A binder for this site on the HTH-type transcriptional repressor KstR had to satisfy two kinds of chemistry at once. The target's helices presented a hydrophobic patch rich in leucine and alanine, bordered by charged side chains, many of them acidic. Covering such a patch is usually favorable, but cutting nearby charges off from water can be costly unless they find partners.

Target sequence: MPAVSVSSKRTTVRKIPTQARAKERFERILDAARSLIEESGSEHLKMSDVASRAGVPIGSVYQYFPDKSSIIVTLAERIMELVNDGLALAMGEVTSLEEGEEALTSTLMAYYQLFLAEPVARDIWFGIQADKTLNALDIDDSRANGMIVYETLKKFTPRRDWKRLETACFLVMQLTGMAVRLAISVDRKEGDRIMAVYKDMIRRELIAVTTEG

Starting minibinder: MKVIVIVYDFDEKRAVEVDLEKQSPGELLAIFFQMLANGQKVSDDYRLFLEFAIRRNPKFEKIFSLV

Here is the predicted structure of the unmutated complex.
Amino acid sequence: MPAVSVSSKRTTVRKIPTQARAKERFERILDAARSLIEESGSEHLKMSDVASRAGVPIGSVYQYFPDKSSIIVTLAERIMELVNDGLALAMGEVTSLEEGEEALTSTLMAYYQLFLAEPVARDIWFGIQADKTLNALDIDDSRANGMIVYETLKKFTPRRDWKRLETACFLVMQLTGMAVRLAISVDRKEGDRIMAVYKDMIRRELIAVTTEG
Amino acid sequence: MKVIVIVYDFDEKRAVEVDLEKQSPGELLAIFFQMLANGQKVSDDYRLFLEFAIRRNPKFEKIFSLV
Repeated sequence: MPAVSVSSKRTTVRKIPTQARAKERFERILDAARSLIEESGSEHLKMSDVASRAGVPIGSVYQYFPDKSSIIVTLAERIMELVNDGLALAMGEVTSLEEGEEALTSTLMAYYQLFLAEPVARDIWFGIQADKTLNALDIDDSRANGMIVYETLKKFTPRRDWKRLETACFLVMQLTGMAVRLAISVDRKEGDRIMAVYKDMIRRELIAVTTEG
Repeated sequence: MKVIVIVYDFDEKRAVEVDLEKQSPGELLAIFFQMLANGQKVSDDYRLFLEFAIRRNPKFEKIFSLV
């Protein structure tokens, strides 16, 4: 009886939520852009190449990203989100000043390793100060990250030192970006030595700020 | 109980054993990016590392997904 094979087929496929489909396409476009930047740098990024690499119509790219700059800002924001979340994770288990110093310095080293691992981060970071939008974003990001560290370390710091600590934490976030830029601009052994020295400088500064109370 | 993974060290041009239970969360983040930089994403050690880190703190899963 043919009716027995009613596996039926009916061609009803699972519905994919419109929001989930839109998110998947958004991610494909970003991944295509990341890949192209890795190959040829952000300077040469073209919207048509992004569409081709992502396997979508160019109109779909423009639906999400009005221009190349909006793609680069979005990629920068993802790197900043990664760093922010990683720092918050590392600081979230801290129960003493000594643990706080370790959490901060190990996270600074992770930040350096991120730039060694991700050419896109490196490419965007070298252009960040020349771009007004990216530079403003970088300063806001440093302030947010500095607050994560400040809110953690102030628990172990006399109240009279809190304003100095807050400023130091903000400054350290900016200085770390410059230290990493230097470290990735030289050979690996020298870069590693630069970051080791930088880590010691930050540790000494934190001791000075938290013990002068 | 030790949880050991192998991490490639470019400077020593060799593989180094790392005891994951001795690592802070910040150190785990550094190892993660080092394994990525070293092309270890297809290794059993990379998979063991991810499982360990996420089990220790589920927030690692989101962080790893951003990369």

All structures and binding outcomes here were predicted by computer, and none was measured. Every mutation was made in the binder, on the working design, meaning the best one so far. Residues numbered up to 67 belong to the binder, and higher numbers to the target.

## Ile63 to Asn

Ile63, in the binder's third helix, lay against the target's Leu82, Asp85 and Leu89. Mutating it to Asn was predicted to diminish binding greatly. The variant could not be placed reliably on the target, but a polar amide probably suited those leucines poorly.

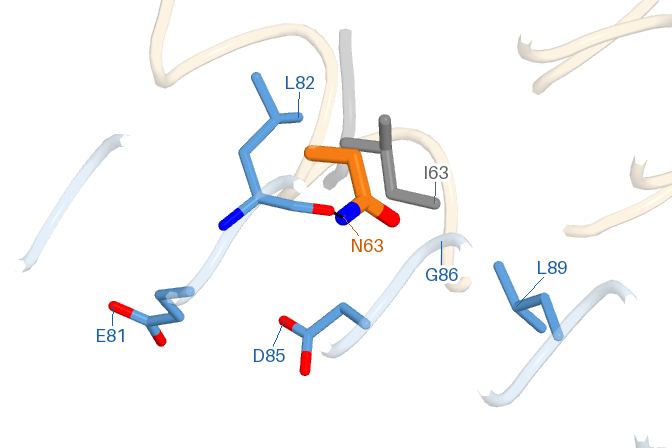
Ile63 to Asn near Leu82, Asp85 and Leu89, with the old side chain gray, the new one orange and target residues blue. Only one of the repeated predictions is pictured each time, with dashes for its possible hydrogen bonds; the text follows the consensus of the predictions, so the two can differ.

## Leu36 to Arg

Leu36, in the first helix, only grazed the target's Ala117. The calculation favored Arg here, and this variant became the working design. Arg36 formed a salt bridge with Glu118, which apparently outweighed the loss of Phe33's contact with Ala110.

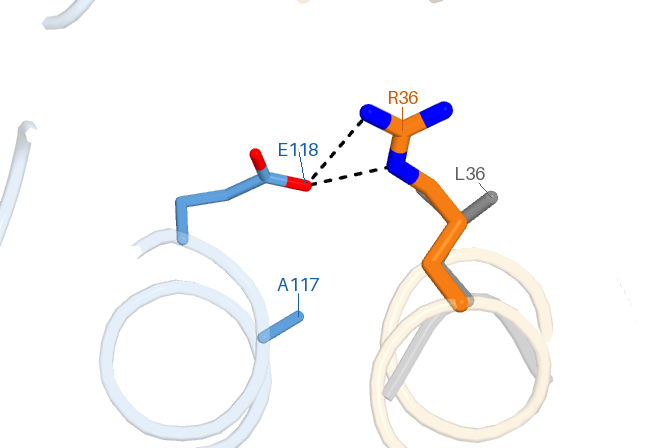
Leu36 to Arg, with the target's Ala117 and Glu118.

## Phe60 to Tyr

Phe60, in the third helix, rested on the target's Leu89. Tyr left predicted binding about the same and was not kept. Its ring met the same leucine, so the hydroxyl seemed to add little.

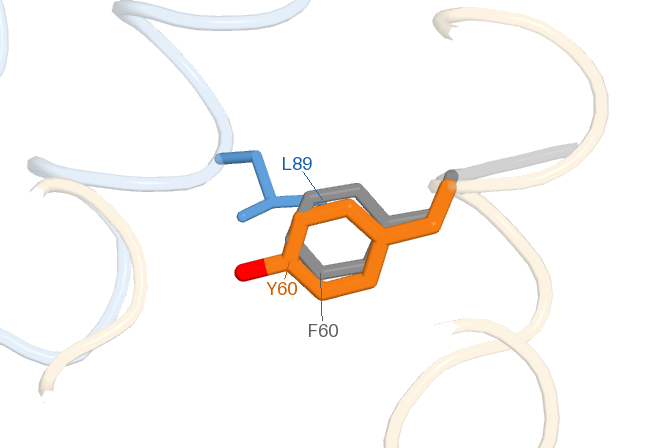
Phe60 to Tyr beside the target's Leu89.

## Phe33 to Ala and Phe60 to Tyr

Phe33 reached from the first helix to Leu82, Gln113, Leu114 and Ala117, while Phe60 touched Leu89. The pair of mutations was disfavored by the calculation. Ala33 contacted only Ala110 and Gln113, and Tyr60 stayed on Leu89. Since Tyr60 alone had been neutral, removing the large ring at position 33 was the likely cause.

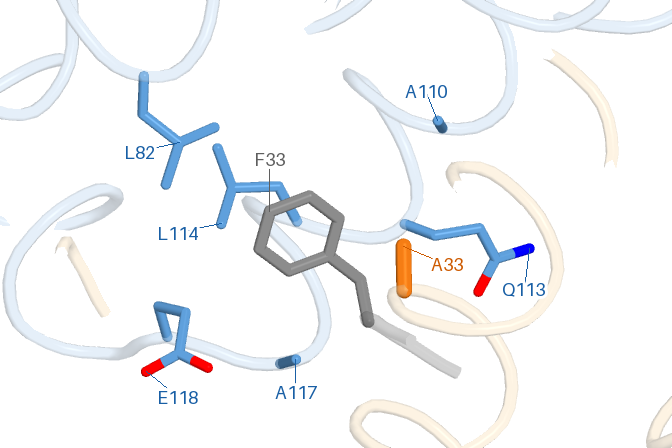
Phe33 to Ala among the target's Leu82, Ala110, Gln113, Leu114 and Ala117.

## Gln34 to His and Lys62 to Thr

Gln34, in the first helix, brushed Gln113, and Lys62, in the third, made salt bridges with Glu81 and Asp85. Together these mutations were predicted to diminish binding. His34 only skimmed Gln113 and Arg188, Thr62 held no lasting contact, and Arg188 traded Phe10 for Asp11. The lost lysine bridges may have mattered, but neither mutation was tested alone.

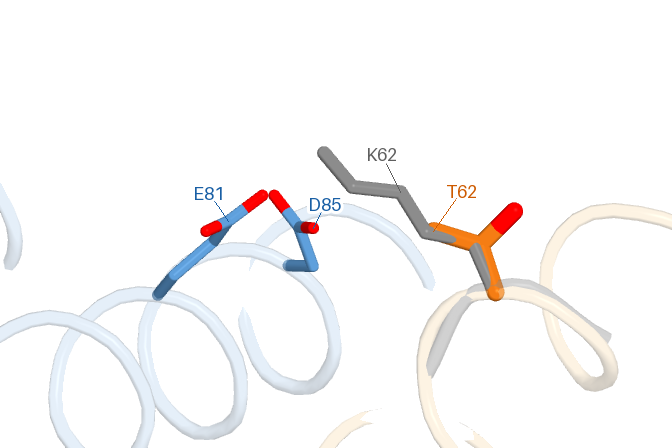
Lys62 to Thr, with the target's Glu81 and Asp85.

## Arg36 to Ser and Lys62 to Tyr

Both old residues paired with target acids, Arg36 with Glu118 and Lys62 with Glu81 and Asp85. The calculation strongly disfavored this variant. Ser36 lost touch with the target, while Tyr62 leaned on Glu81 and hydrogen-bonded to it. That bond presumably could not compensate for losing charge pairs at both positions.

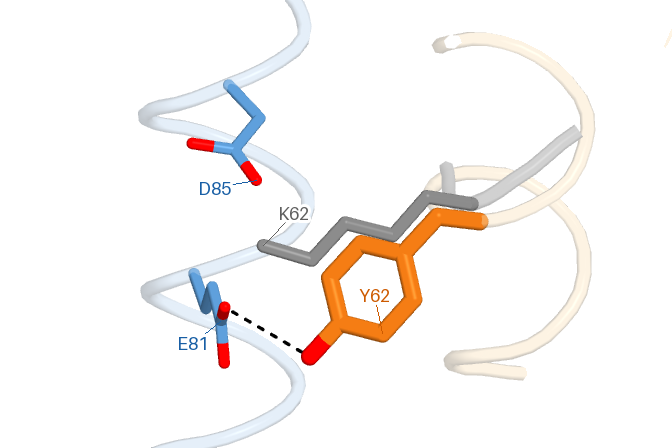
Lys62 to Tyr near the target's Glu81 and Asp85.

## Pro25 to Asn and Arg36 to Phe

Pro25, at the start of the first helix, sat against Leu89 and Glu93, and Arg36 bridged to Glu118. Predicted binding diminished with these mutations. Asn25 retained only Leu89, Phe36 settled on Ala117, and several contacts shifted elsewhere. The missing Glu118 bridge was a plausible cause, though not an isolated one.

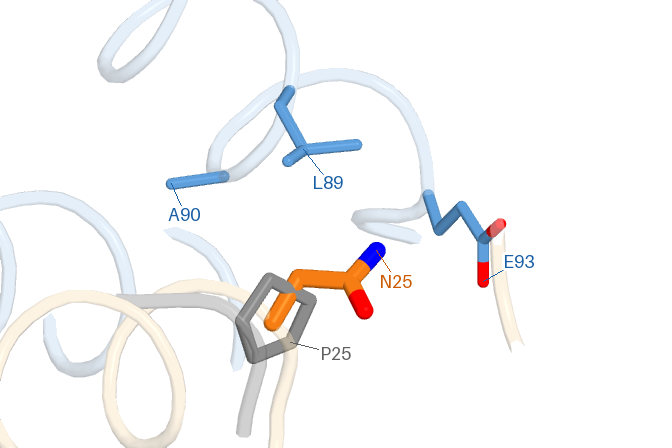
Pro25 to Asn, with the target's Leu89, Ala90 and Glu93.

## Ile63 to Gln

In the working design, Ile63 touched Asp85 and Leu89. Gln was heavily disfavored by the calculation. It contacted Leu82 and Asp85 and even hydrogen-bonded to the Leu82 backbone, but gave up Leu89. As with Asn, the position seemed to need a hydrophobic side chain.

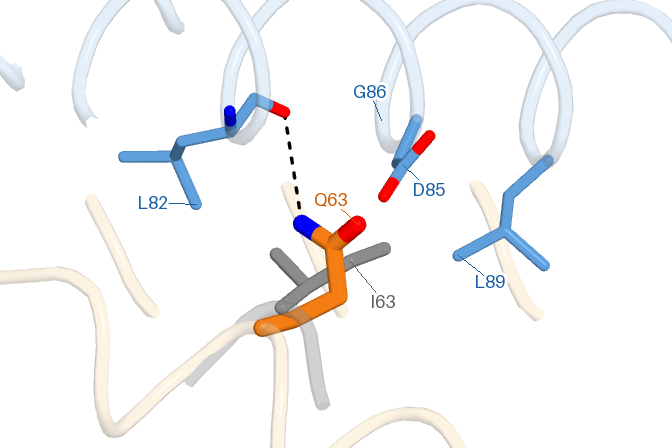
Ile63 to Gln among the target's Leu82, Asp85, Gly86 and Leu89.

## Tyr8 to Glu and Pro25 to Asn

Tyr8, on the first strand, had no persistent target contact, while Pro25 lay on Leu89 and Glu93. This combination was predicted to boost binding and became the working design. Glu8 engaged Arg188 through a salt bridge and a backbone hydrogen bond. Asn25 hydrogen-bonded to Glu93 and the Leu89 backbone, and Phe10 moved from Arg188 to Asp192 and Arg193. The new charge pair may have anchored the strand, but Asn25 also made bonds it had lacked before, so either mutation could have contributed.

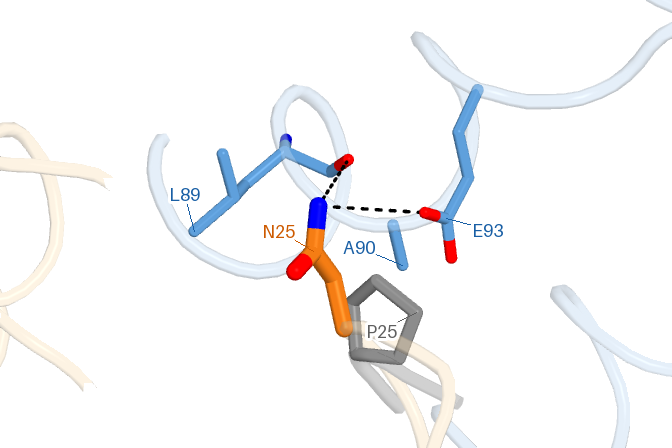
Pro25 to Asn beside the target's Leu89, Ala90 and Glu93.

## Arg36 to Glu and Lys59 to Glu

Arg36 paired with Glu118, and Lys59, in the third helix, rested on Leu89. Reversing both charges was predicted to diminish binding sharply. Glu36 now faced an acid, and Glu59 hardly reached Leu89. Repulsion from Glu118 probably contributed, although the two effects were not separated.

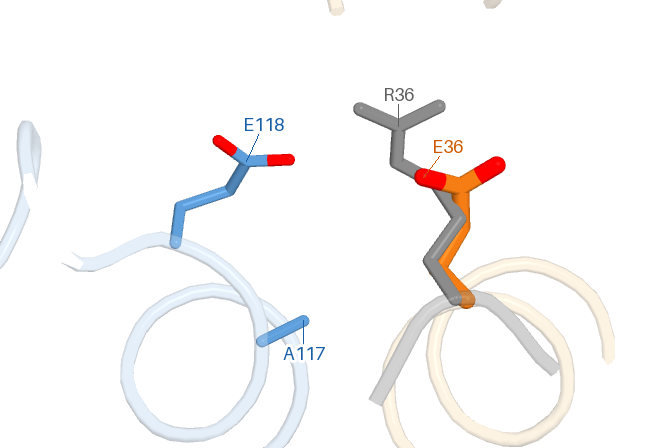
Arg36 to Glu, with the target's Ala117 and Glu118.

## Ala30 to Leu

Ala30, in the first helix, touched only Ala110. Leu was favored by the calculation and joined the working design. It reached Met109 as well as Ala110, likely burying more hydrophobic surface. Nearby, Ser24 gained a hydrogen bond to Glu102, and Glu27 came into contact with that same residue.

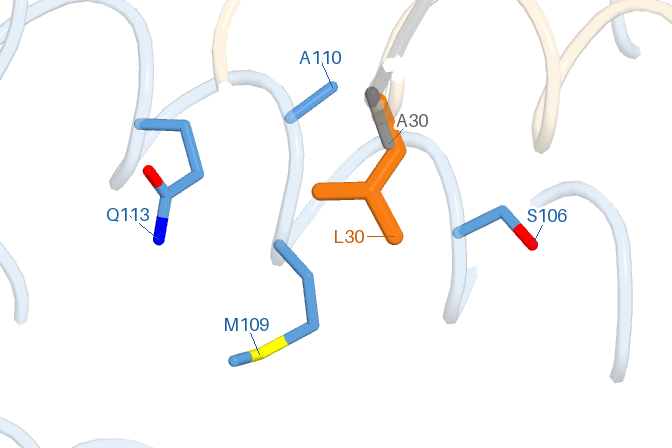
Ala30 to Leu among the target's Ser106, Met109, Ala110 and Gln113.

## Leu66 to Ile

Leu66, late in the third helix, contacted Glu81 and Leu82. The calculation was indifferent to Ile, so Leu stayed. Ile66 met Arg78 and Leu82, apparently an even trade between similar side chains.

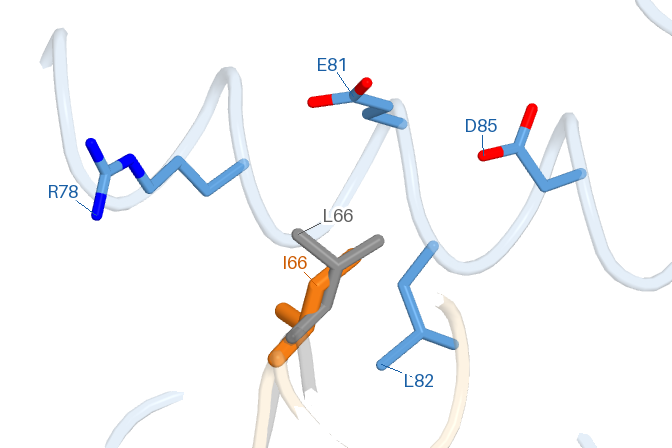
Leu66 to Ile near the target's Arg78, Glu81 and Leu82.

## Lys62 to Glu and Leu66 to Ala

Lys62 bridged to Glu81 and Asp85, and Leu66 lay against Glu81 and Leu82. With both mutated, predicted binding was essentially unchanged, and the variant was set aside. Ala66 still touched Leu82, while Glu62 lost the bridges and sat near the like-charged Asp85. The contacts did not explain this tolerance, which argued against blaming earlier losses on the Lys62 bridges alone.

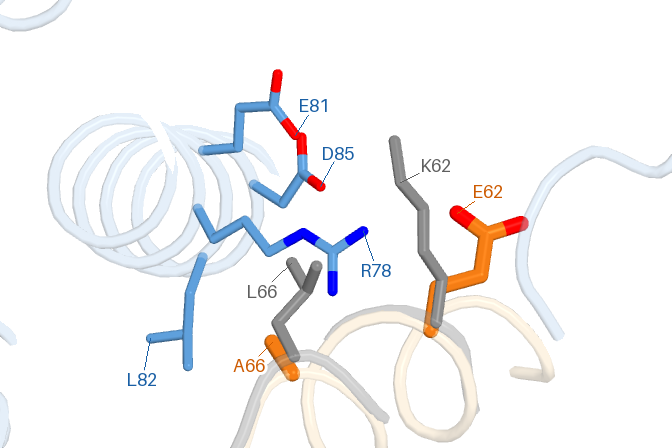
Leu66 to Ala and Lys62 to Glu, with the target's Arg78, Glu81, Leu82 and Asp85.

## Asn57 to His

Asn57, in the loop before the third helix, touched Leu89. His was neither favored nor disfavored by the calculation and was not carried forward. It preserved the Leu89 contact, which perhaps either side chain could supply.

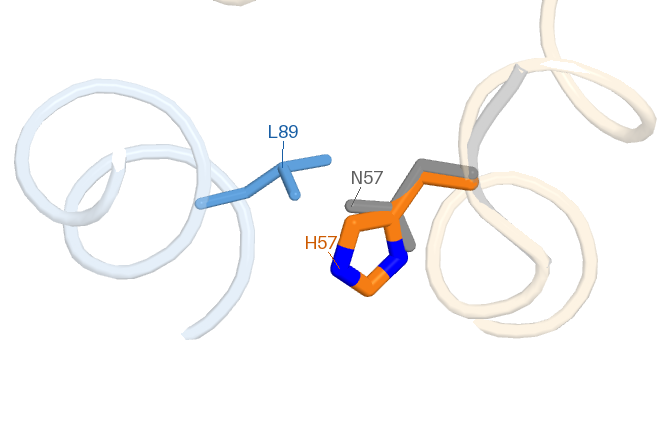
Asn57 to His beside the target's Leu89.

## Phe10 to Tyr

The loop residue Phe10 lay along Lys189, Asp192 and Arg193, its backbone hydrogen-bonded to Asp192. Predicted binding held steady with Tyr, and Phe was retained. Tyr10 reproduced those contacts, suggesting that either ring served, although Ser24 and Glu27 lost their hold on Glu102.

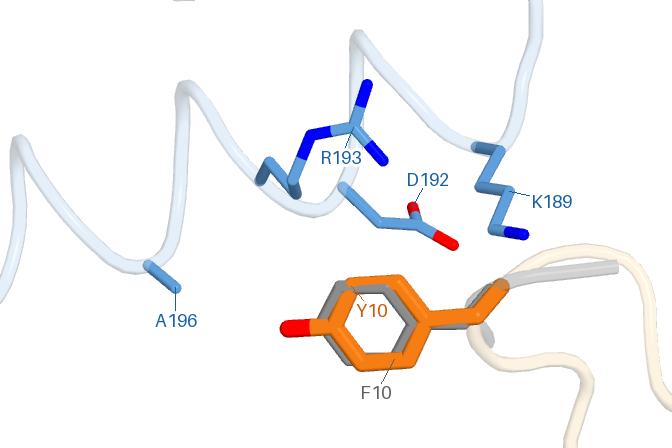
Phe10 to Tyr, with the target's Lys189, Asp192 and Arg193.

## Glu8 to Asp and Asn25 to Arg

Glu8 paired with Arg188, and Asn25 hydrogen-bonded to Leu89 and Glu93. These mutations were predicted to boost binding, and both entered the working design. Asp8 kept the Arg188 interactions despite lying near Asp192. Arg25 maintained the backbone hydrogen bonds and added a salt bridge with Glu93 and contact with Ala90. That bridge was an attractive explanation, but a contribution from Asp8 could not be excluded.

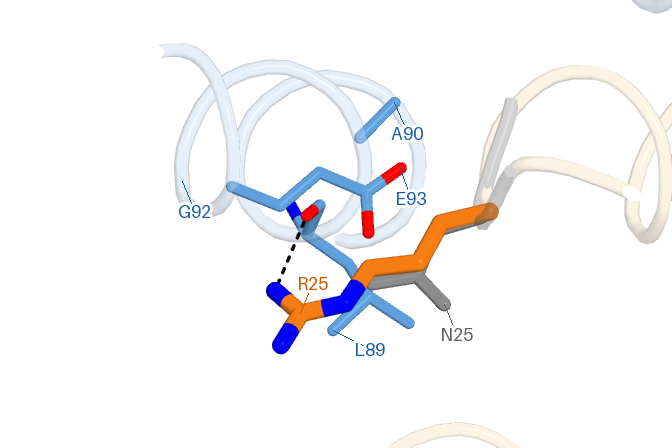
Asn25 to Arg near the target's Leu89, Ala90 and Glu93.

## Glu27 to His and Lys62 to Ile

Glu27, in the first helix, touched the like-charged Glu102, while Lys62 paired with Glu81 and Asp85. The calculation disfavored this variant by a wide margin. No trustworthy bound arrangement emerged, so contacts could not show which mutation was responsible.

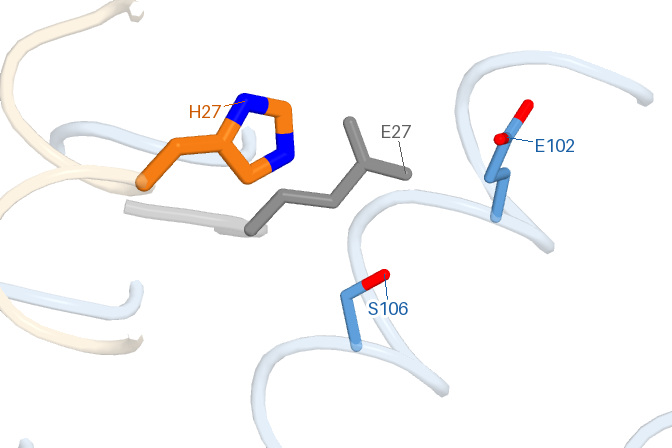
Glu27 to His, with the target's Glu102 and Ser106.

## Asp8 to Ala and Leu30 to Pro

Asp8 bridged to Arg188, and Leu30 covered Met109, Ala110 and Gln113. Replacing both was predicted to diminish binding severely. Ala8 kept only the backbone bond to Arg188, Pro30 reached only Ala110, and Ser24 and Arg25 lost contacts too. Proline may have distorted the first helix, compounding the loss of the salt bridge.

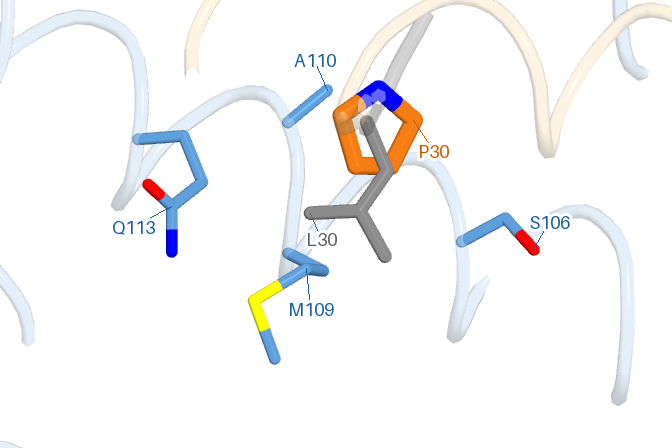
Leu30 to Pro among the target's Ser106, Met109, Ala110 and Gln113.

## What the predictions favored

The best design came from the variant that introduced Asp8 and Arg25. Relative to the start, it carried Tyr8 to Asp, Pro25 to Arg, Ala30 to Leu and Leu36 to Arg. It was predicted to bind far better, with a confidently modelled interface.

Final sequence: MKVIVIVDDFDEKRAVEVDLEKQSRGELLLIFFQMRANGQKVSDDYRLFLEFAIRRNPKFEKIFSLV

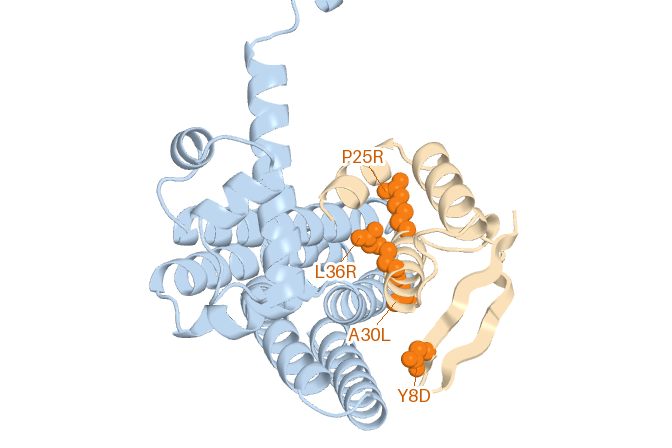
The final complex, with the target pale blue, the binder pale orange and side chains that differ from the start as orange spheres.

The predictions favored a hydrophobic center, with the binder's Leu30 against Met109 and Ala110, a large ring at position 33 against Leu82 and Leu114, and Ile63 against Leu89. Around it they favored complementary charges: Arg36 for Glu118 and, though tested only alongside other mutations, Arg25 for Glu93 and an acid at position 8 for Arg188. Positions 10, 57, 60 and 66 tolerated similar side chains. Lys62 was a reasonable choice, but its bridges appeared dispensable in one variant.

The calculations argued against polar amides at position 63 and against shrinking Phe33. They also disfavored every combination that removed Arg36, as well as the one that put proline in the middle of the first helix.